Side-chain changes in a nanobody against a PepSY domain-containing protein

The starting design was a nanobody (VHH) that sat with its three CDR loops against a helix and neighbouring loops of a PepSY domain-containing protein from Bacillales.

Target sequence: MYDNYYNNQTPLYRQRLTMQQAQEIALQRVPGQVLHVDMDMEHGVLVYEFFILTNQNRIYEVEINAKTGKILKVEEEDLD

Starting nanobody: AVQLQASGGGFVQPGGSLRLSCAASGFIDDTLAMGWFRQAPGKEREFVSAILLYNGSTYYADSVKGRFTISRDNSKNTVYLQMNSLRAEDTATYYCAAALTVFFGEEDIDYWGQGTQVTVSS

Folding the sequences together gives this model.
Amino acid sequence: MYDNYYNNQTPLYRQRLTMQQAQEIALQRVPGQVLHVDMDMEHGVLVYEFFILTNQNRIYEVEINAKTGKILKVEEEDLD
Amino acid sequence: AVQLQASGGGFVQPGGSLRLSCAASGFIDDTLAMGWFRQAPGKEREFVSAILLYNGSTYYADSVKGRFTISRDNSKNTVYLQMNSLRAEDTATYYCAAALTVFFGEEDIDYWGQGTQVTVSS
């Protein structure tokens, strides 16, 4: 039974993301220092939420689909 | 939206080399992968190579490993396919592709460029 399991593994580029892989995507999209990361379930989709401090002292939220790596949201946070 | 412009195709003898280029324009900030597919007459379009733009990892179809090299420029808006040791079976239309996910199957492609013809014949 498990013979087909191993033979049916997807290529590397179809594997699910670790938090570290998602962080690479987030930091490439918004360079800076990750202050905080959350995991959340939004509309049945597991997401990573990265909060990144840029070199201009602005904070951005970057949401990333944990399965596909798709960038779902890039928003500057208000600091008031 | 992303627009892809492929170039560099041509005629070459077996054992020769060609370098394909694909320039991306438009809003490319969310693009995670770029790469190449090819389609020979009477055959299905097949994966050739991909590069992940966020970390530089590269992937190749078994039929081209060791002969083709995918790379990108520093701006990440242009990818290249260096094709060495070309064979008759490499004759095809080569299509540049871009994806907004880490997957690079034909069904995962979000943007396609126009094809560029590569012909390998004696």

Every structure and binding outcome here was computed, and none was measured. Numbering runs sequentially along each chain, with no antibody scheme.

In CDR1, binder D29 lay against target R29, D30 formed a salt bridge with that arginine and touched target I71, and L32 rested on target I25 and G69. In CDR2, Y54 covered E24, I25 and Q28 of the target helix, while framework K76 hydrogen-bonded to target Q28. In CDR3, T101 and F103 leaned on target T68, with F103 also reaching target R14. Between them, V102 touched target L17 and made a backbone-to-backbone hydrogen bond with T68. This design was the first baseline.

Round 1 changed Y to L at position 54, where the tyrosine lay across target E24, I25 and Q28. If I had to sum up the prediction, it was far worse. The variant had no reliable placement on the target, perhaps because leucine could not cover the helix as a flat ring did.

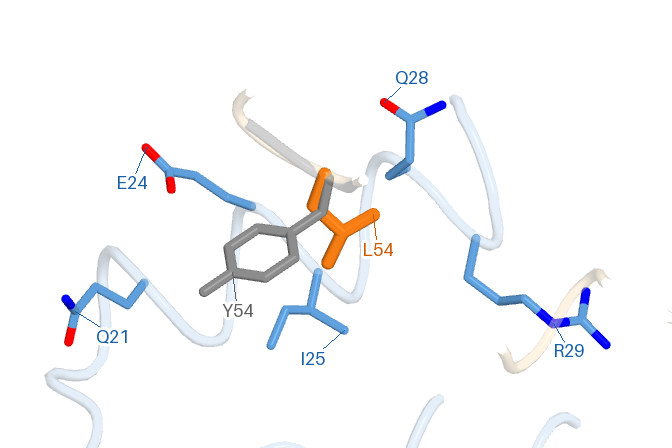
Y to L at position 54, overlaid on the baseline pose, with the old side chain gray, the new one orange and target residues including E24, I25 and Q28 blue. Throughout, dashed lines are the polar contacts of just the one model drawn; only those that persist from model to model count as bonds in the text.

Round 2 changed F to W at position 104, a CDR3 residue with no consistent target contact. I flagged it as probably much looser than the baseline in the model. No convincing complex emerged. The old contacts did not explain this, though the larger ring may have disturbed the loop.

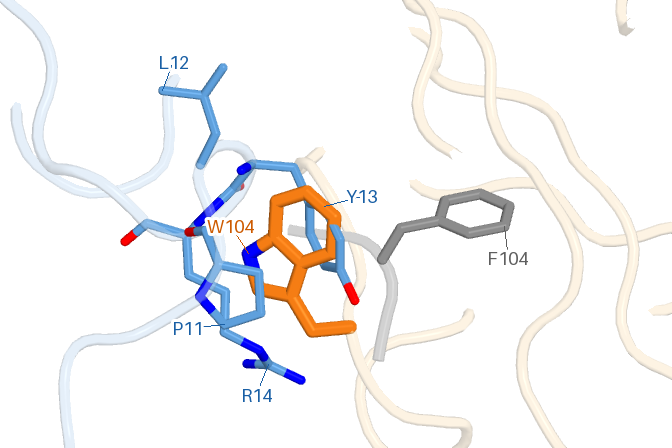
F to W at position 104, overlaid on the baseline pose near target L12 and Y13.

Round 3 changed D to L at position 29 and T to I at position 31. The aspartate had touched target R29, and the threonine had no regular partner. Predicted binding improved, and the pair entered the baseline. L29 still met the arginine and I31 found no lasting contact, but the pose shifted, bringing binder F47 onto target Y6 and binder Y59 onto target N4. Leucine may have suited the hydrocarbon stem of the arginine, but neither change could be credited alone.

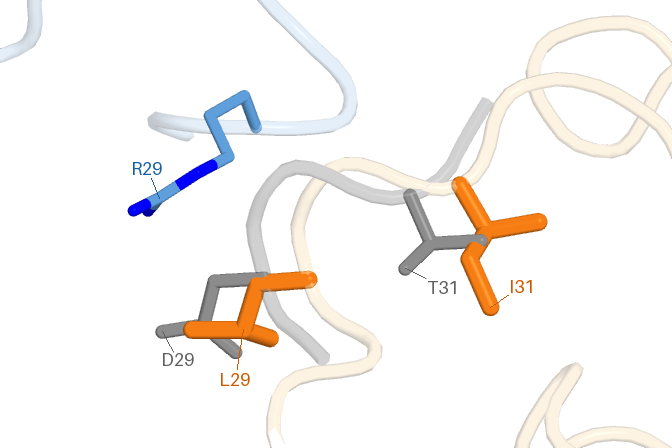
D to L at position 29 and T to I at position 31, with target R29.

Round 4 changed F to L at position 103 and G to F at position 105. F103 had rested on target R14 and T68, while the glycine had no steady partner. In a word, the prediction was neutral, and the baseline stayed. In a shifted pose, L103 only grazed target Y6 and F105 lay on target Y5 and Y6. Binder Y54 left target Q28, and binder Y59 left target N4. Gains and losses may have cancelled.

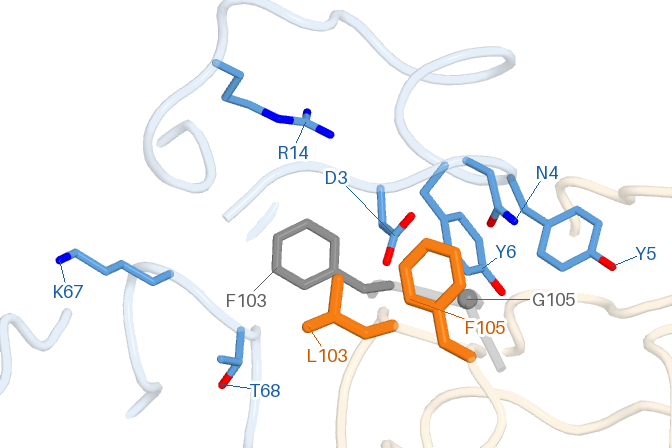
F to L at position 103 and G to F at position 105, with target Y5, Y6, R14 and T68.

Round 5 tried Y to L at position 54 on the updated baseline, where the tyrosine still covered target E24, I25 and Q28. I flagged this as probably far looser, going by the prediction. Again the binder could not be placed with confidence, suggesting that the CDR1 changes had not relieved the need for a ring.

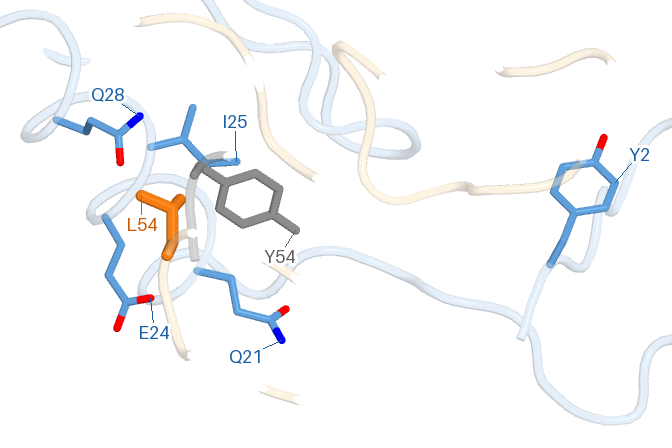
Y to L at position 54, with target Q21, E24, I25 and Q28.

Round 6 changed L to W at position 100, where the CDR3 leucine lay against target K70. Modelled binding worsened. The tryptophan still touched K70, but binder F47 came off target Y6. The bulkier side chain may have fitted less comfortably along the lysine.

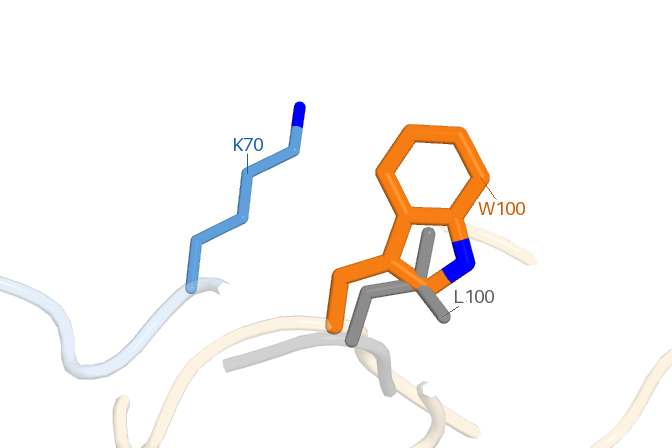
L to W at position 100, with target K70.

Round 7 changed T to L at position 58 and F to V at position 104. The CDR2 threonine had no stable contact, while F104 by now rested on target Y6. Summed up briefly, the computed result was much worse, with no dependable pose. Losing the ring was a plausible cause, but its effect could not be separated from that of the change at 58.

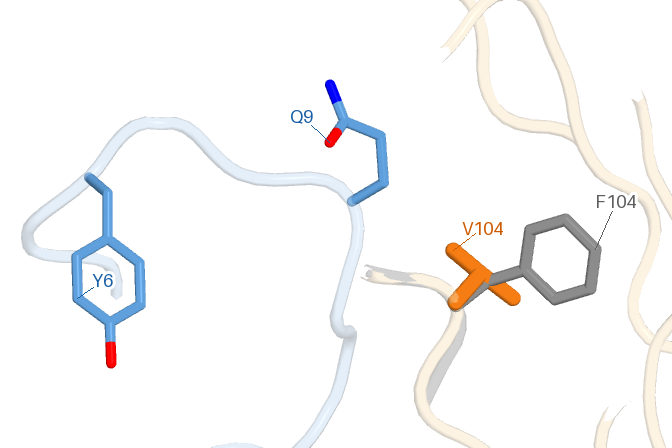
F to V at position 104, with target Y6 and Q9.

Round 8 changed D to T at position 30 and T to V at position 58. D30 had paired with target R29 and touched target I71, while T58 had no regular partner. I flagged the pair as predicted to be far looser. The model settled on no clear arrangement. I suspected the missing negative charge, although the valine could also have contributed.

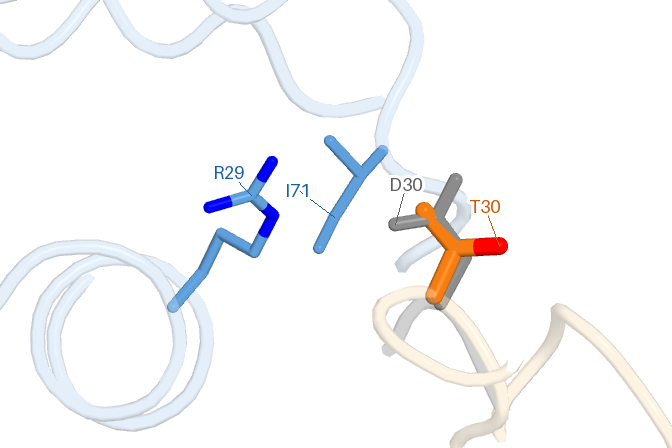
D to T at position 30, with target R29 and I71.

Round 9 changed Y to F at position 54, removing the hydroxyl from the ring on target E24, I25 and Q28. Predicted binding improved, and F54 joined the baseline. The pose shifted so that the ring covered target Q21, E24 and I25, perhaps sitting more snugly without a polar tip. Binder F47 and Y59 lost their contacts around target N4 and Y6, which suggested those were dispensable.

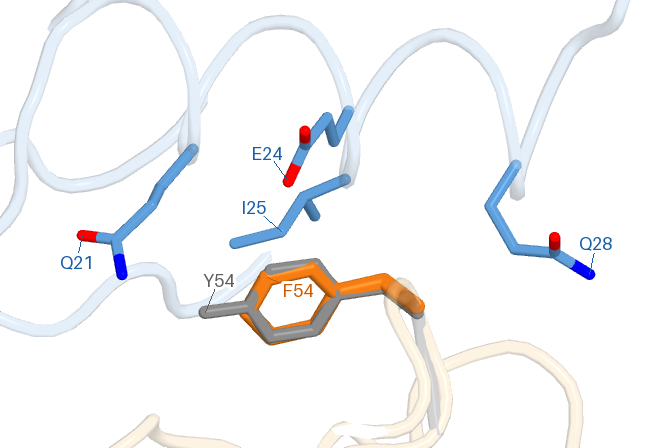
Y to F at position 54, with the old binder overlaid on the new pose beside target Q21, E24, I25 and Q28.

Round 10 changed F to E at position 54, replacing the ring on target Q21, E24 and I25. My short verdict on the prediction was far worse. No trustworthy pose remained. Glutamate would have put a charge against hydrophobic I25 and close to the like charge of E24, which probably counted against it.

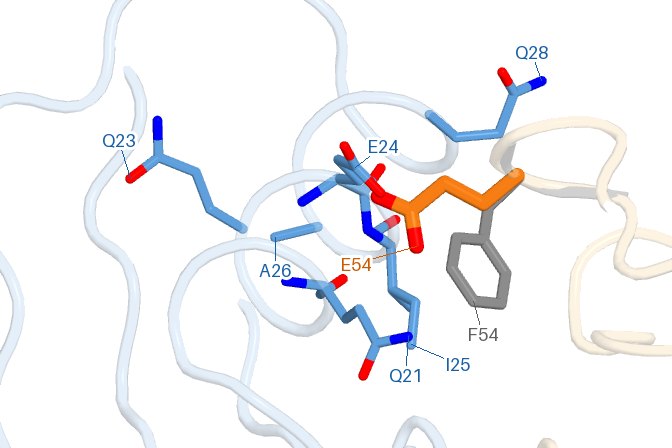
F to E at position 54, overlaid on the baseline pose beside target Q21, E24 and I25.

Round 11 changed L to W at position 32, where the leucine nestled against target I25 and G69. I flagged it as likely to be much looser in the model. The complex was no longer confidently predicted, possibly because the space between the target's helix and loop was too small for an indole ring.

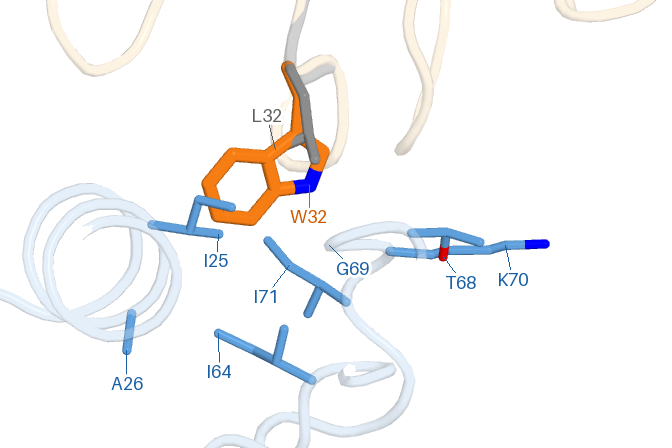
L to W at position 32, overlaid on the baseline pose beside target I25, G69 and I71.

Round 12 changed G to R at position 105, where the glycine just brushed target L12 and Y13. Computed binding held, and the baseline kept its glycine. The pose moved and the arginine reached target Y2. As in round 4, new contact near the target's N-terminus brought no apparent net gain.

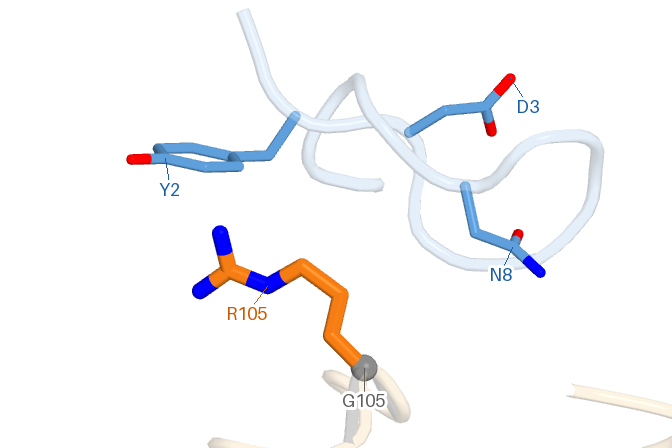
G to R at position 105, with the old binder overlaid on the new pose near target Y2, D3 and N8.

Round 13 returned to F to W at position 104, where the phenylalanine now skimmed target L12 and Y13. In one word, the prediction was worse. The tryptophan kept only a faint touch on Y13. Such light contacts explained little, so the cost may have lain in the shape of CDR3.

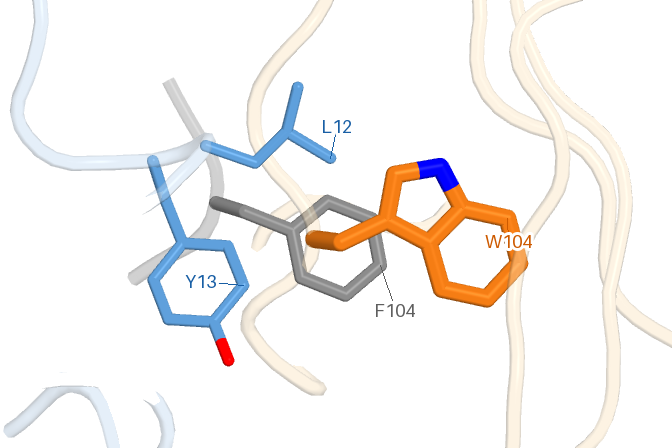
F to W at position 104, with target L12 and Y13.

Round 14 changed F to D at position 54, the residue covering target Q21, E24 and I25. I flagged it as expected to bind far more loosely. The variant found no credible placement. Like glutamate, aspartate probably suffered both from losing the ring and from bringing an acid near target E24.

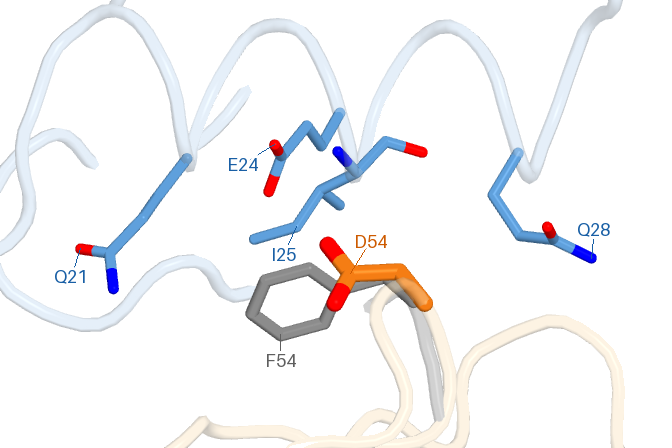
F to D at position 54, overlaid on the baseline pose beside target Q21, E24 and I25.

Round 15 changed L to P at position 29, where the leucine leaned on target R29. Predicted binding worsened. The proline kept no regular contact, and the pose shifted. Its short ring may have failed to reach the arginine, or its rigid backbone may have bent CDR1.

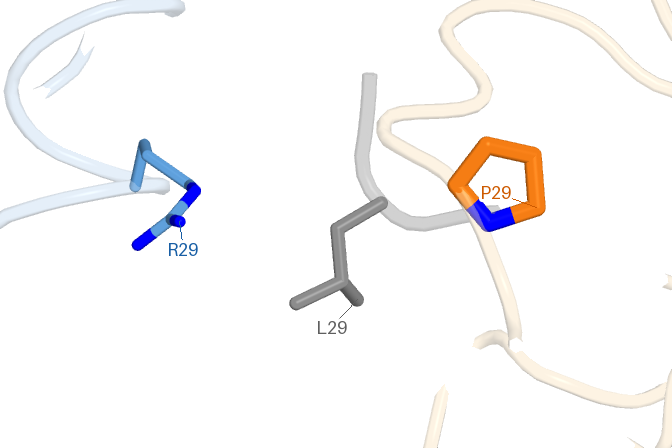
L to P at position 29, with target R29.

Round 16 changed V to F at position 102. The valine had touched target L17 and hydrogen-bonded through its backbone to that of target T68. If one word had to cover the modelled outcome, it was worse. The phenylalanine preserved these interactions and also pressed on T68. Extra contact did not help, perhaps because the ring was too large for the site.

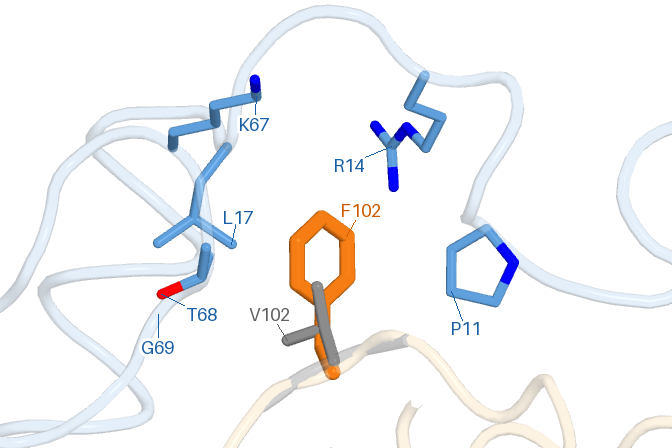
V to F at position 102, with the old binder overlaid on the new pose beside target L17 and T68.

Round 17 changed I to T at position 28, a CDR1 residue without a lasting target contact. I flagged it as probably looser, by prediction. The threonine found no partner either, but the pose moved. Binder A50 met target L12, binder F103 met target P11, and binder F104 made a backbone hydrogen bond with target T10. These gains did not explain the decline; the isoleucine may have helped support its own loop.

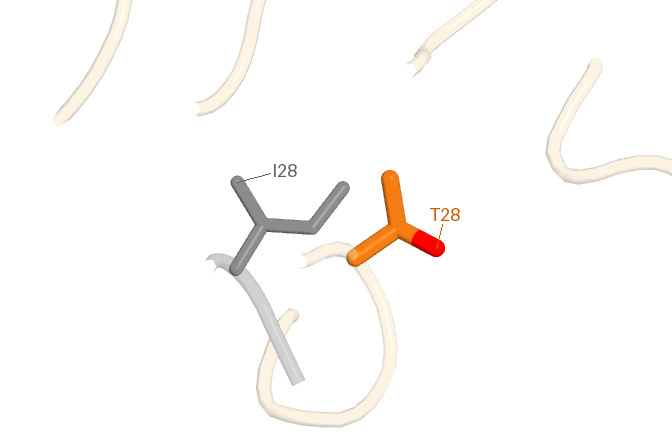
I to T at position 28, with no target residue near enough to be drawn.

Round 18 changed D to F at position 30, where the aspartate paired with target R29 and touched target I71. Computed binding worsened sharply. The phenylalanine lay against the same residues but could not form the salt bridge. This single change pointed to the charge pair more directly than round 8 had.

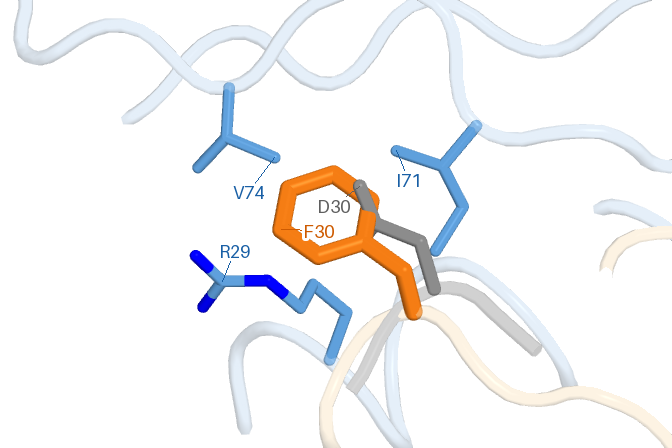
D to F at position 30, with target R29, I71 and V74.

Round 19 changed V to I at position 102, the residue resting on target L17 and backbone-bonded to target T68. In a word, the prediction was better, and I102 entered the baseline. The contact partners stayed the same. Isoleucine keeps the branching of valine and adds one carbon, so it probably filled the space by L17 more fully without the bulk of a ring.

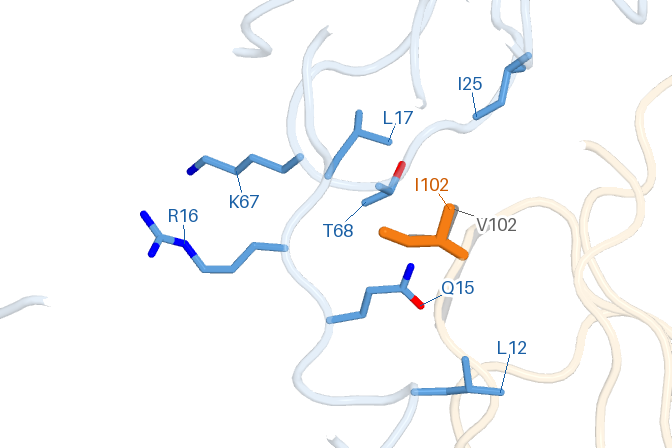
V to I at position 102, with target L17, I25 and T68.

The best design overall came from round 19 and carried L29, I31, F54 and I102. It was predicted to bind far better than the start, with moderate confidence in the modelled interface.

Final nanobody: AVQLQASGGGFVQPGGSLRLSCAASGFILDILAMGWFRQAPGKEREFVSAILLFNGSTYYADSVKGRFTISRDNSKNTVYLQMNSLRAEDTATYYCAAALTIFFGEEDIDYWGQGTQVTVSS

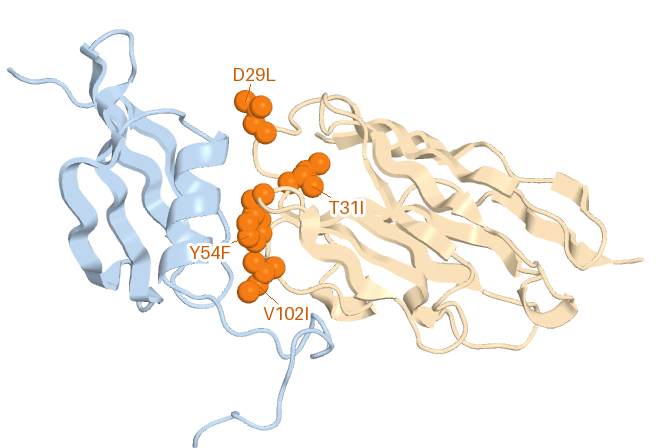
The whole final complex, with the target pale blue, the binder pale orange and the side chains that differ from the start as orange spheres.

The predictions favored a binder that gripped the target helix from Q21 to R29, together with L17 and the loop from T68 to I71. Binder position 54 needed an aromatic ring over target I25, with phenylalanine ahead of tyrosine and leucine or either acid far behind. Position 30 did best with aspartate paired to target R29. Position 102 favored a medium, branched hydrophobic side chain on target L17, isoleucine above valine, with its backbone bonded to target T68. Leucine suited positions 32 and 100, and binder T101 and F103 completed the contact around T68. Binder L29 and I31 helped as a pair, with their separate shares unknown.

The predictions disfavored tryptophan at binder positions 32, 100 and 104, phenylalanine at 30 and 102, proline at 29 and threonine at 28, so even residues with little target contact were not free to vary. Position 105 tolerated large side chains without evident benefit. Overall, the models favored keeping the salt bridge and the backbone hydrogen bond and surrounding them with closely sized hydrophobic side chains.